# Fitting a nanobody to an acidic, partly aromatic site

This site on a bacterial galactosyldiacylglycerol synthase posed a mixed chemical problem. A glutamate-rich loop lay beside a hydrophobic patch, and the adjoining helix carried charges of both signs. A binder had to cover the nonpolar surface without leaving buried polar groups unpaired.

Target sequence: MEVRISDKATGASIGSVSREEFQFLVNQLEEESSTDADYFIDTATIDMLEDNGGSAMLVAILRAAVGESEGIDISWQQT

Starting nanobody (VHH): QVQLVESGGGLVQAGDSLRLSCAASGRTISSYAMAWFRQAPGKEREFVAAISWRGTFPYYADSVRGRFTISKDNAKNTVNLRMNSLKSEDTAIYYCAAASPNELDPDFWEEIADYWGQGTQVTVSS

Modelled complex:
């Protein structure tokens, strides 16, 4: 079973991740953030995920989605 | 020590909605992942939905996705399950559970759950 990650503003699919990759993201973002339900992903966030053992695929899809921008808000949906 | 008490069950007809609530006491649930399970007569207890420590990340069983919504209210120390478009297959005793690990994967939940409620009956007549 996989989880689809999307750009919240555009609705565009960023990619799909495994349940294990999604659980990693949950753990990292909830330990690093104190408040919001919507998560802003920027280059610093991606670097932290990579440093903390995020999979190559998870890191790659997020880097491609952020590209040259300051960052993106993401949403998710079970598939 | 955390005590969990479910409420909101009842007898409804197919297509109706219900809202279950699980009140926690003893500790705040802000550092617990919370889940709903259900058990129909003669069947094993099955995962329904889970929600992360902060309430940001829900996860649903396929059979309820799109119809049920789990939410968490840290101010009231409750977790809720809004059940829409109920079917006869949803008839079961619904249990609330709490786990210290911030875990959403159904496969680990019964092993890691620290606390279980006593359950509330939901009956959906067709």
């Amino acid at each position: 079973m996989e989880v689809r990650i999307s750009d919240k503003a555009t609705g565009a699919s960023i990619g799909s991740v495994s349940r294990e990759e999604f659980q990693f993201l949950v753990n990292q973002l909830e330990e690093e953030s104190s408040t919001d339900a919507d998560y802003f992903i920027d280059t610093a966030t991606i670097d932290m995920l990579e440093d903390n053992g995020g999979s190559a695929m998870l890191v790659a899809i997020l880097r491609a989605a952020v590209g040259e921008s300051e960052g993106i808000d993401i949403s998710w949906q079970q598939t | 020590q955390v005590q969990l008490v479910e409420s909101g069950g009842g007898l409804v007809q197919a297509g109706d909605s219900l809202r279950l609530s699980c009140a926690a006491s003893g500790r705040t649930i802000s550092s617990y992942a919370m889940a709903w399970f259900r058990q129909a007569p003669g069947k094993e207890r099955e995962f329904v939905a889970a929600i992360s420590w902060r309430g940001t990340f829900p996860y649903y069983a396929d059979s309820v996705r799109g119809r049920f919504t789990i939410s968490k209210d840290n101010a009231k120390n409750t977790v809720n399950l809004r059940m829409n478009s109920l079917k006869s297959e949803d008839t079961a005793i619904y249990y609330c559970a709490a786990a210290s690990p911030n875990e959403l994967d159904p496969d680990f939940w019964e092993e890691i759950a620290d606390y279980w409620g006593q359950g509330t009956q939901v009956t959906v007549s067709s």

All structures and binding outcomes here were computed, not measured. Residues are numbered sequentially along each chain, without an antibody scheme. In each round a script edited the best design so far, called the reference.

## CDR2 and its CDR3 neighbours

Round 1 put leucine in place of Phe57, valine in place of Leu104 and valine in place of Pro106. Adding these edits was predicted to weaken binding. Phe57 had rested against the target's Phe22, Val26, Glu30, Tyr39 and Trp76, and Leu104 against its Val26, while Pro106 only grazed its Arg19. The variant could not be placed reliably, so poorer coverage of the hydrophobic patch was only an inference.

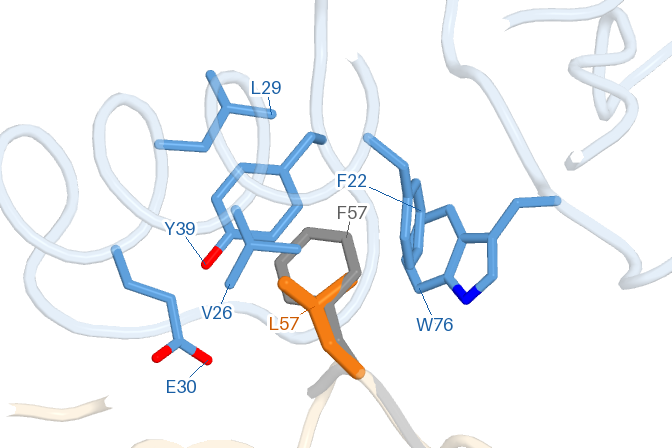
Leucine in place of Phe57, overlaid on the earlier pose near target Phe22, Tyr39 and Trp76, with the old side chain gray, the new orange and target residues blue. Dashes in these pictures mark polar contacts in a single prediction; only those that persist from model to model count as bonds in the text.

Round 2 tried proline in place of Phe57, tyrosine in place of Asn102 and asparagine in place of Asp105. In predicted binding, this was a step backward. Asn102 had hydrogen-bonded to target Glu30, and Asp105 had formed a salt bridge with target Arg19. No dependable pose emerged, but losing that charge pair, that bond or the aromatic ring could each have contributed.

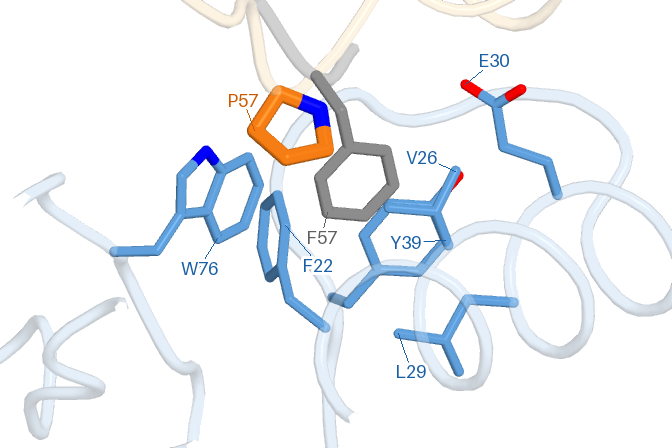
Proline in place of Phe57, overlaid on the earlier pose near target Phe22, Val26 and Trp76.

Round 3 placed glycine in place of Trp53, leucine in place of Arg54 and histidine in place of Tyr59. With these edits, binding was expected to be compromised. The backbones of Trp53 and Arg54 had bonded to target Glu30, and Tyr59 had lain against target Arg19 and Gln78. Glycine may have loosened the loop, though the new geometry was uncertain.

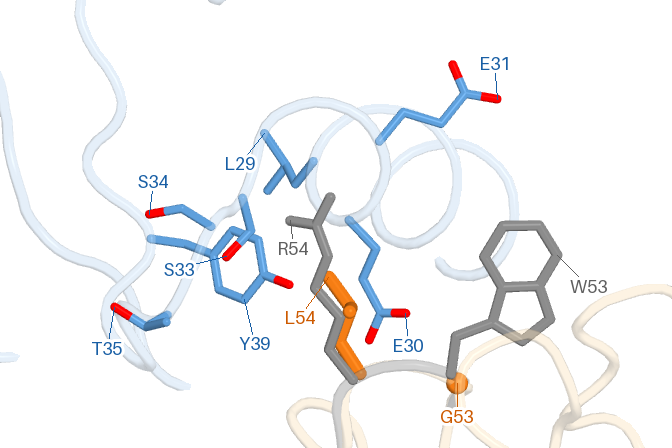
Leucine in place of Arg54 and glycine in place of Trp53, near target Glu30 and Ser34.

Round 4 used glycine in place of Ser52, leucine in place of Thr56 and leucine in place of Phe57. Applied to the reference, they disfavored modelled binding. The edits removed the hydroxyl that bonded to target Glu30 and reshaped both residues lying on target Tyr39 and Trp76. Without a trustworthy pose, any replacement contacts remained unknown.

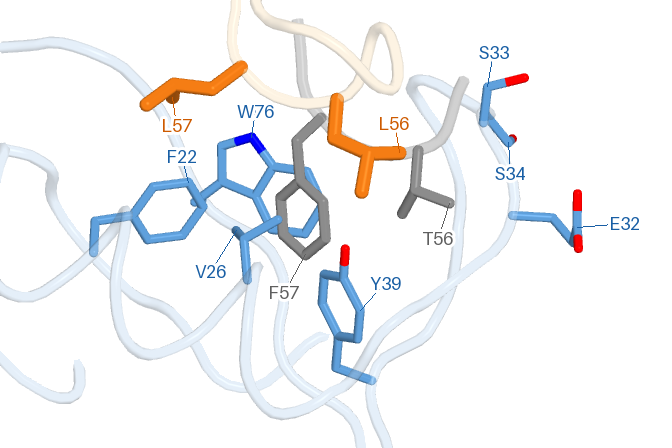
Leucine in place of both Phe57 and Thr56, near target Phe22, Tyr39 and Trp76.

Round 5 added tyrosine in place of Arg54 and alanine in place of Phe57, and was predicted to make binding weaker. Arg54 had touched target Glu30 and Ser34. The model gave no clear placement, but alanine's methyl group seemed unlikely to cover the surface that phenylalanine had spanned. The starting design remained the reference.

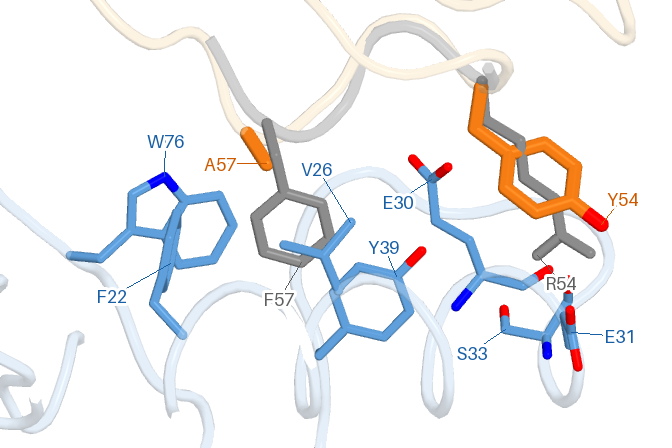
Tyrosine in place of Arg54 and alanine in place of Phe57, overlaid on the earlier pose near target Glu30 and Trp76.

## The target's acidic loop and the patch beside it

Round 6 put arginine in place of Trp53, tyrosine in place of Arg54 and histidine in place of Thr56. In predicted binding this was an improvement, and it became the reference.

Binder positions 53 and 54 kept their backbone bonds to target Glu30, and the backbones of Gly55 and His56 joined them. Tyr54 lay along target Glu30, Glu31 and Glu32. His56 gave up threonine's contacts with target Ala37 and Trp76, but hydrogen-bonded to the target's Tyr39 and Glu31 backbone. Backbone NH groups suit a carboxylate, so a closer fit around Glu30 plausibly helped, although no single edit could be credited.

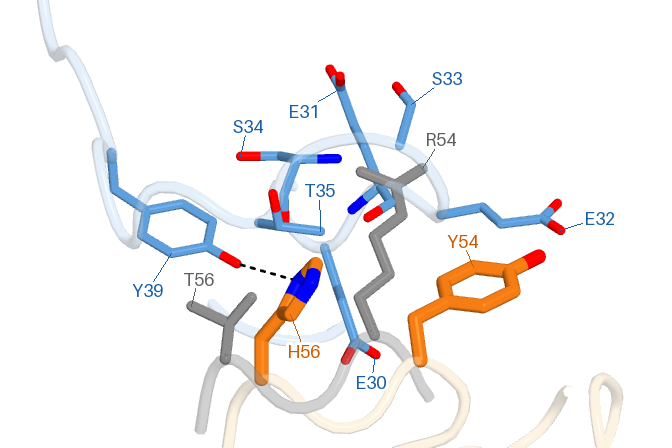
Histidine in place of Thr56 and tyrosine in place of Arg54, near target Glu30, Glu31, Glu32 and Tyr39.

Round 7 tried serine in place of Ala33, tryptophan in place of Arg53, threonine in place of His56 and glycine in place of Phe57. Binding was expected to be severely compromised. Ala33 had made no lasting contact, so the likelier costs were histidine's hydrogen bonds and the whole side chain over the hydrophobic patch. No reliable pose was available to confirm this.

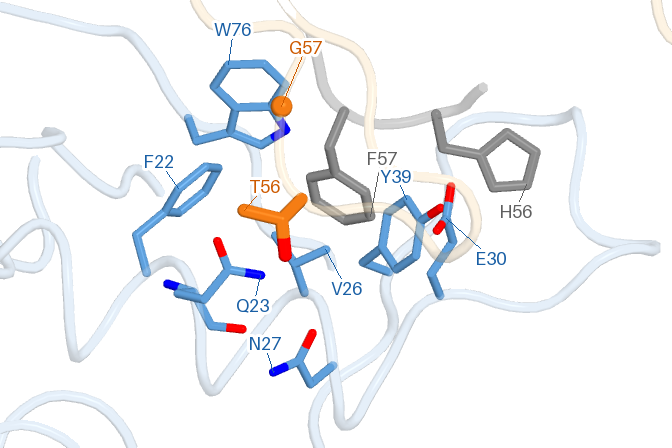
Threonine in place of His56 and glycine in place of Phe57, overlaid on the earlier pose near target Val26, Glu30 and Tyr39.

Round 8 used asparagine in place of both Tyr54 and Gly55, and tyrosine in place of Phe57. Applied to the reference, they strongly disfavored computed binding. The complex was unresolved. Glycine permits turns that other residues resist, so its loss may have distorted the backbone around target Glu30. The smaller residue at 54 or the added hydroxyl at 57 could also have hurt.

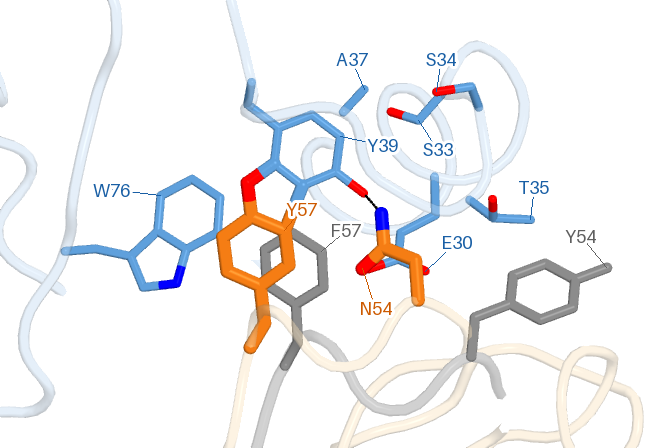
Tyrosine in place of Phe57 and asparagine in place of Tyr54, near target Glu30, Tyr39 and Trp76.

Round 9 added threonine in place of His56, leucine in place of Phe57 and tyrosine in place of Glu103, and was predicted to make binding far weaker. Glu103 had only brushed target Gln23, whereas the rings at 56 and 57 had bridged the acidic loop and the patch. Their loss was the more plausible cause, though the variant found no convincing position.

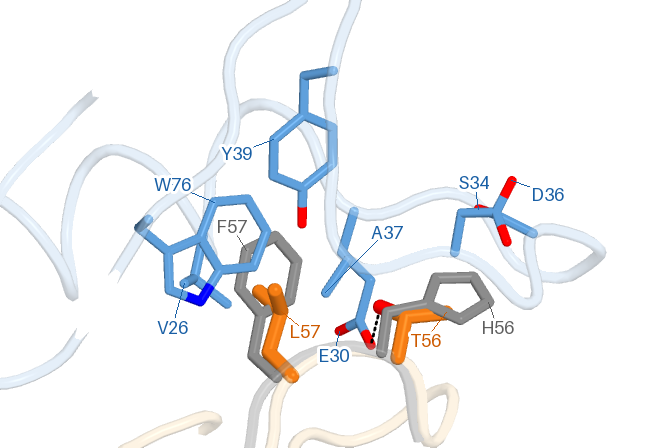
Threonine in place of His56 and leucine in place of Phe57, near target Glu30, Ser34 and Tyr39.

## Along the target's helix

Round 10 put valine in place of Phe57 and isoleucine in place of Glu103. For modelled binding, this was a step back from the reference. Valine still met target Phe22, Val26 and Trp76 but no longer reached Glu30 or Tyr39. Binder Arg53 lost its bond to target Glu30, and His56 traded packing on target Tyr39 for Thr35. Position 103 stayed marginal, which pointed to the shorter side chain at 57 without isolating it.

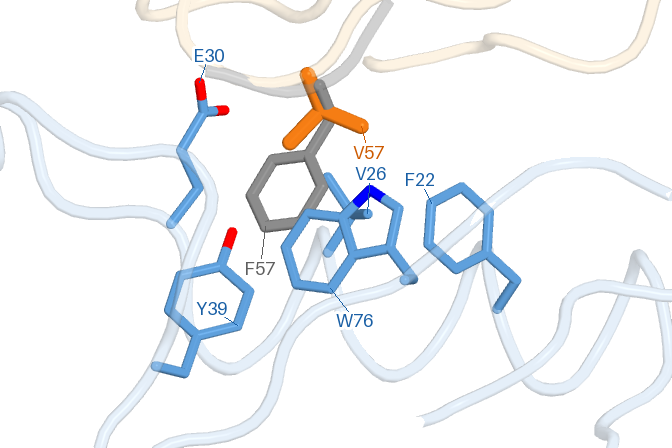
Valine in place of Phe57, near target Phe22, Val26, Glu30, Tyr39 and Trp76.

Round 11 tried tyrosine in place of Pro58, aspartate in place of Pro101, and glutamine in place of both Glu103 and Asp105. Binding was expected to be greatly improved, and all these edits were carried forward.

Asp105 had paired with target Arg19 but also sat near the like charge of target Glu20. Neutral Gln105 lay against both and against target Gln23, presumably relieving repulsion at the price of a salt bridge. Tyr58 settled on target Trp76, which proline had scarcely reached. Position 101 remained out of steady contact and 103 marginal. The gain came even though binder Arg53 lost its bond to target Glu30 and Leu104 left target Val26.

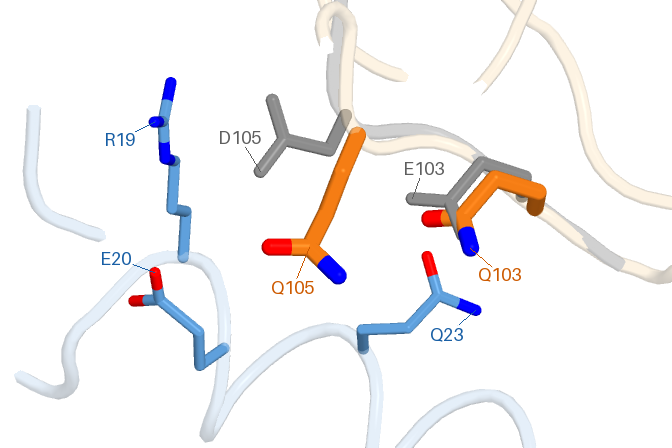
Glutamine in place of both Asp105 and Glu103, near target Arg19, Glu20 and Gln23.

Round 12 used histidine in place of Tyr59, isoleucine in place of Leu104 and leucine in place of Gln105. Together they strongly disfavored predicted binding. Tyr59 had touched target Met1 and Gln78, and Leu104 had met target Phe22 and bonded through its backbone to Gln23. Leucine at 105 may have suited the charged helix surface poorly, but no credible pose showed what changed.

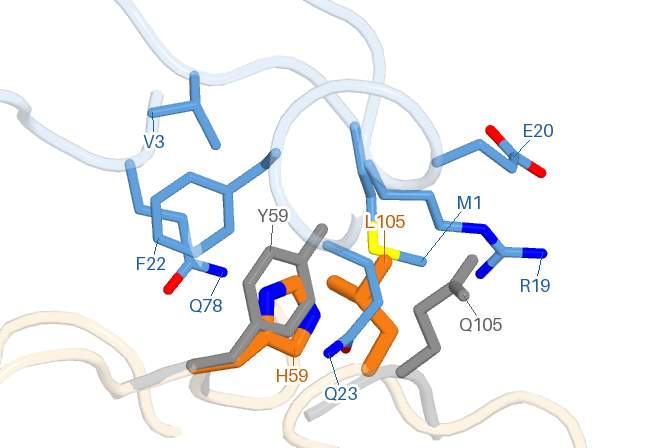
Leucine in place of Gln105 and histidine in place of Tyr59, overlaid on the earlier pose near target Arg19, Glu20 and Gln78.

Round 13 added arginine in place of Tyr54, leucine in place of Phe57 and arginine in place of Asp107, and was computed to make binding much weaker. Asp107 had formed the remaining salt bridge to target Arg19, so reversing its charge probably introduced repulsion. Aromatic rings were removed too, and the pose was too uncertain to separate these effects.

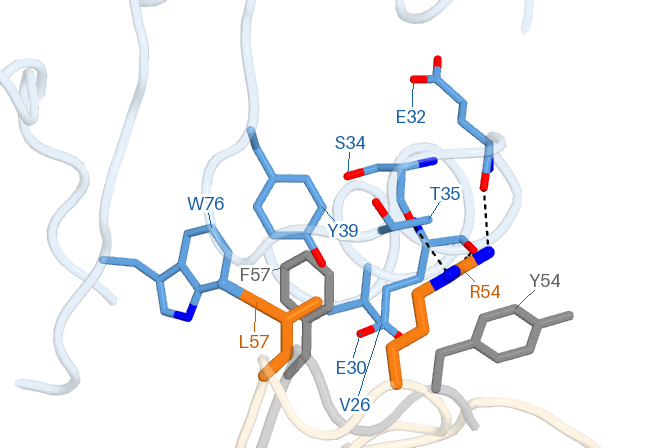
Leucine in place of Phe57 and arginine in place of Tyr54, near target Glu30, Glu32 and Trp76.

## The periphery and the aromatic stretch of CDR2

Round 14 put phenylalanine in place of Tyr32 and valine in place of Ile112. In predicted binding this improved on the reference and replaced it. Neither binder position, in CDR1 and CDR3 respectively, held a target contact before or after. Binder Leu104 regained target Val26, but direct contacts at the edited sites did not explain the gain.

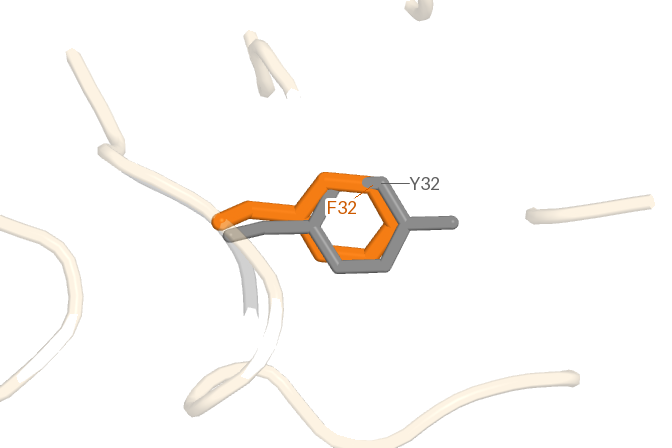
Phenylalanine in place of binder Tyr32, with no target residue near enough to draw.

Round 15 tried methionine in place of Arg53, leucine in place of Tyr54, isoleucine in place of Tyr59 and glycine in place of Asn102. Binding was expected to suffer badly. Leu54 held target Glu30 but lost Glu31 and Glu32. Tyr59 had bonded to target Glu2 and touched Arg19, Phe22 and Gln78, of which isoleucine kept only Phe22. Gly102 retained the backbone bond to target Gln23 but lost the bond to Glu30, while position 53 stayed peripheral. These scattered losses probably added up.

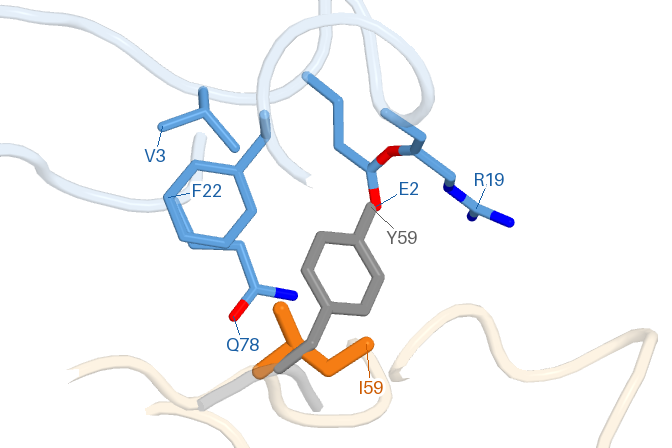
Isoleucine in place of Tyr59, near target Glu2, Arg19, Phe22 and Gln78.

Round 16 used isoleucine in place of Tyr54, leucine in place of Phe57, phenylalanine in place of Tyr58 and histidine in place of Tyr59. Applied to the reference, they heavily disfavored modelled binding. The nanobody shifted: Leu57 missed target Phe22 and Trp76, Phe58 moved to target Ala37 and Tyr39, and His59 took over Trp76. Ile54 touched only target Glu30, and framework Tyr60 and Arg65 lost their bonds to target Gln78. The new contacts apparently did not compensate.

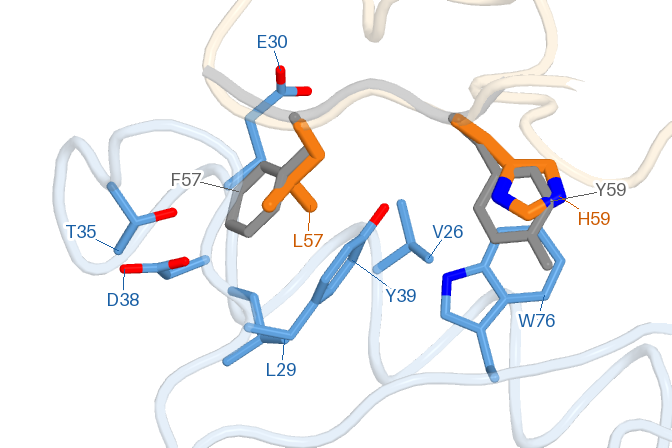
Leucine in place of Phe57 and histidine in place of Tyr59, with the old binder overlaid on the new pose near target Val26, Tyr39 and Trp76.

Round 17 added arginine in place of both Tyr54 and His56, proline in place of Tyr58 and tyrosine in place of Phe108. Binding was predicted to become far weaker. Arg56 left target Glu30 to bond with the backbone of Thr35 and Asp36, and binder Gly55 also let go of Glu30. Arg54 covered less of the acidic loop, Pro58 only skimmed target Trp76, and position 108 stayed out of contact. Extra positive charge seemed a poor substitute for fit.

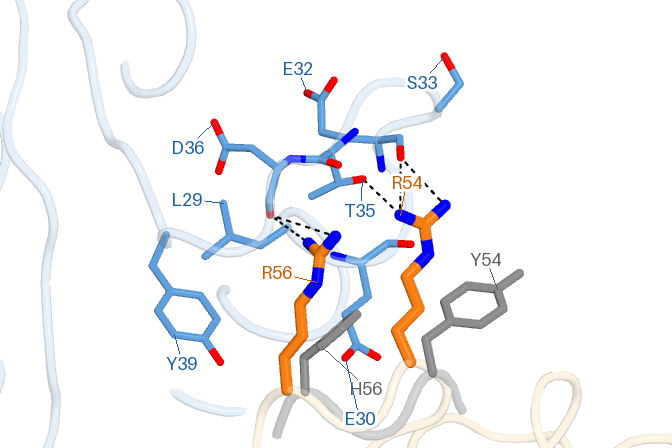
Arginine in place of both His56 and Tyr54, near target Glu30, Thr35 and Asp36.

Round 18 put leucine in place of Phe57, glutamine in place of Tyr58 and arginine in place of Tyr59. In computed binding, this was a large step backward. The old rings had together covered target Phe22, Val26, Tyr39, Trp76 and Gln78. Flexible replacements probably could not reproduce that surface, though their contacts could not be established.

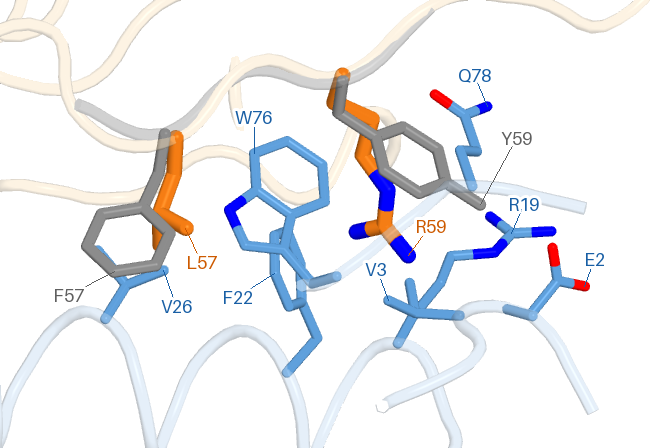
Leucine in place of Phe57 and arginine in place of Tyr59, overlaid on the earlier pose near target Glu2, Phe22 and Trp76.

## The interface as a whole

The best design came from round 14 and was predicted to bind far better than the start. It combined Arg53, Tyr54 and His56 from round 6, Tyr58, Asp101, Gln103 and Gln105 from round 11, and Phe32 and Val112 from round 14.

Final nanobody: QVQLVESGGGLVQAGDSLRLSCAASGRTISSFAMAWFRQAPGKEREFVAAISRYGHFYYYADSVRGRFTISKDNAKNTVNLRMNSLKSEDTAIYYCAAASDNQLQPDFWEEVADYWGQGTQVTVSS

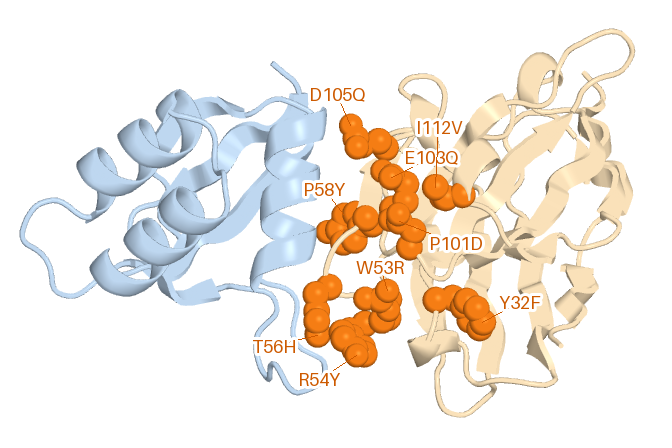
The final complex, with the target pale blue, the binder pale orange and side chains that differ from the start as orange spheres.

The predictions favored a binder that surrounded target Glu30 with hydrogen-bond donors: Ser52, Asn102 and the backbone of Tyr54, Gly55 and His56. They also favored rings along CDR2, with Tyr54 and His56 on the acidic loop, Phe57 across the hydrophobic patch, Tyr58 on target Trp76, and Tyr59 reaching target Glu2 and Phe22. Framework Tyr60 and Arg65 held the target's C-terminal end. Against the helix, the favored binder offered nonpolar Leu104, neutral polar Gln105, and acidic Asp107 opposite target Arg19.

Every variant that replaced binder Phe57 or Tyr59 fared worse in the predictions, although neither was edited alone. The predictions likewise argued against trading CDR2 rings for aliphatic side chains, reversing the charge at 107, or putting arginine at 54 and 56 merely because the target is acidic.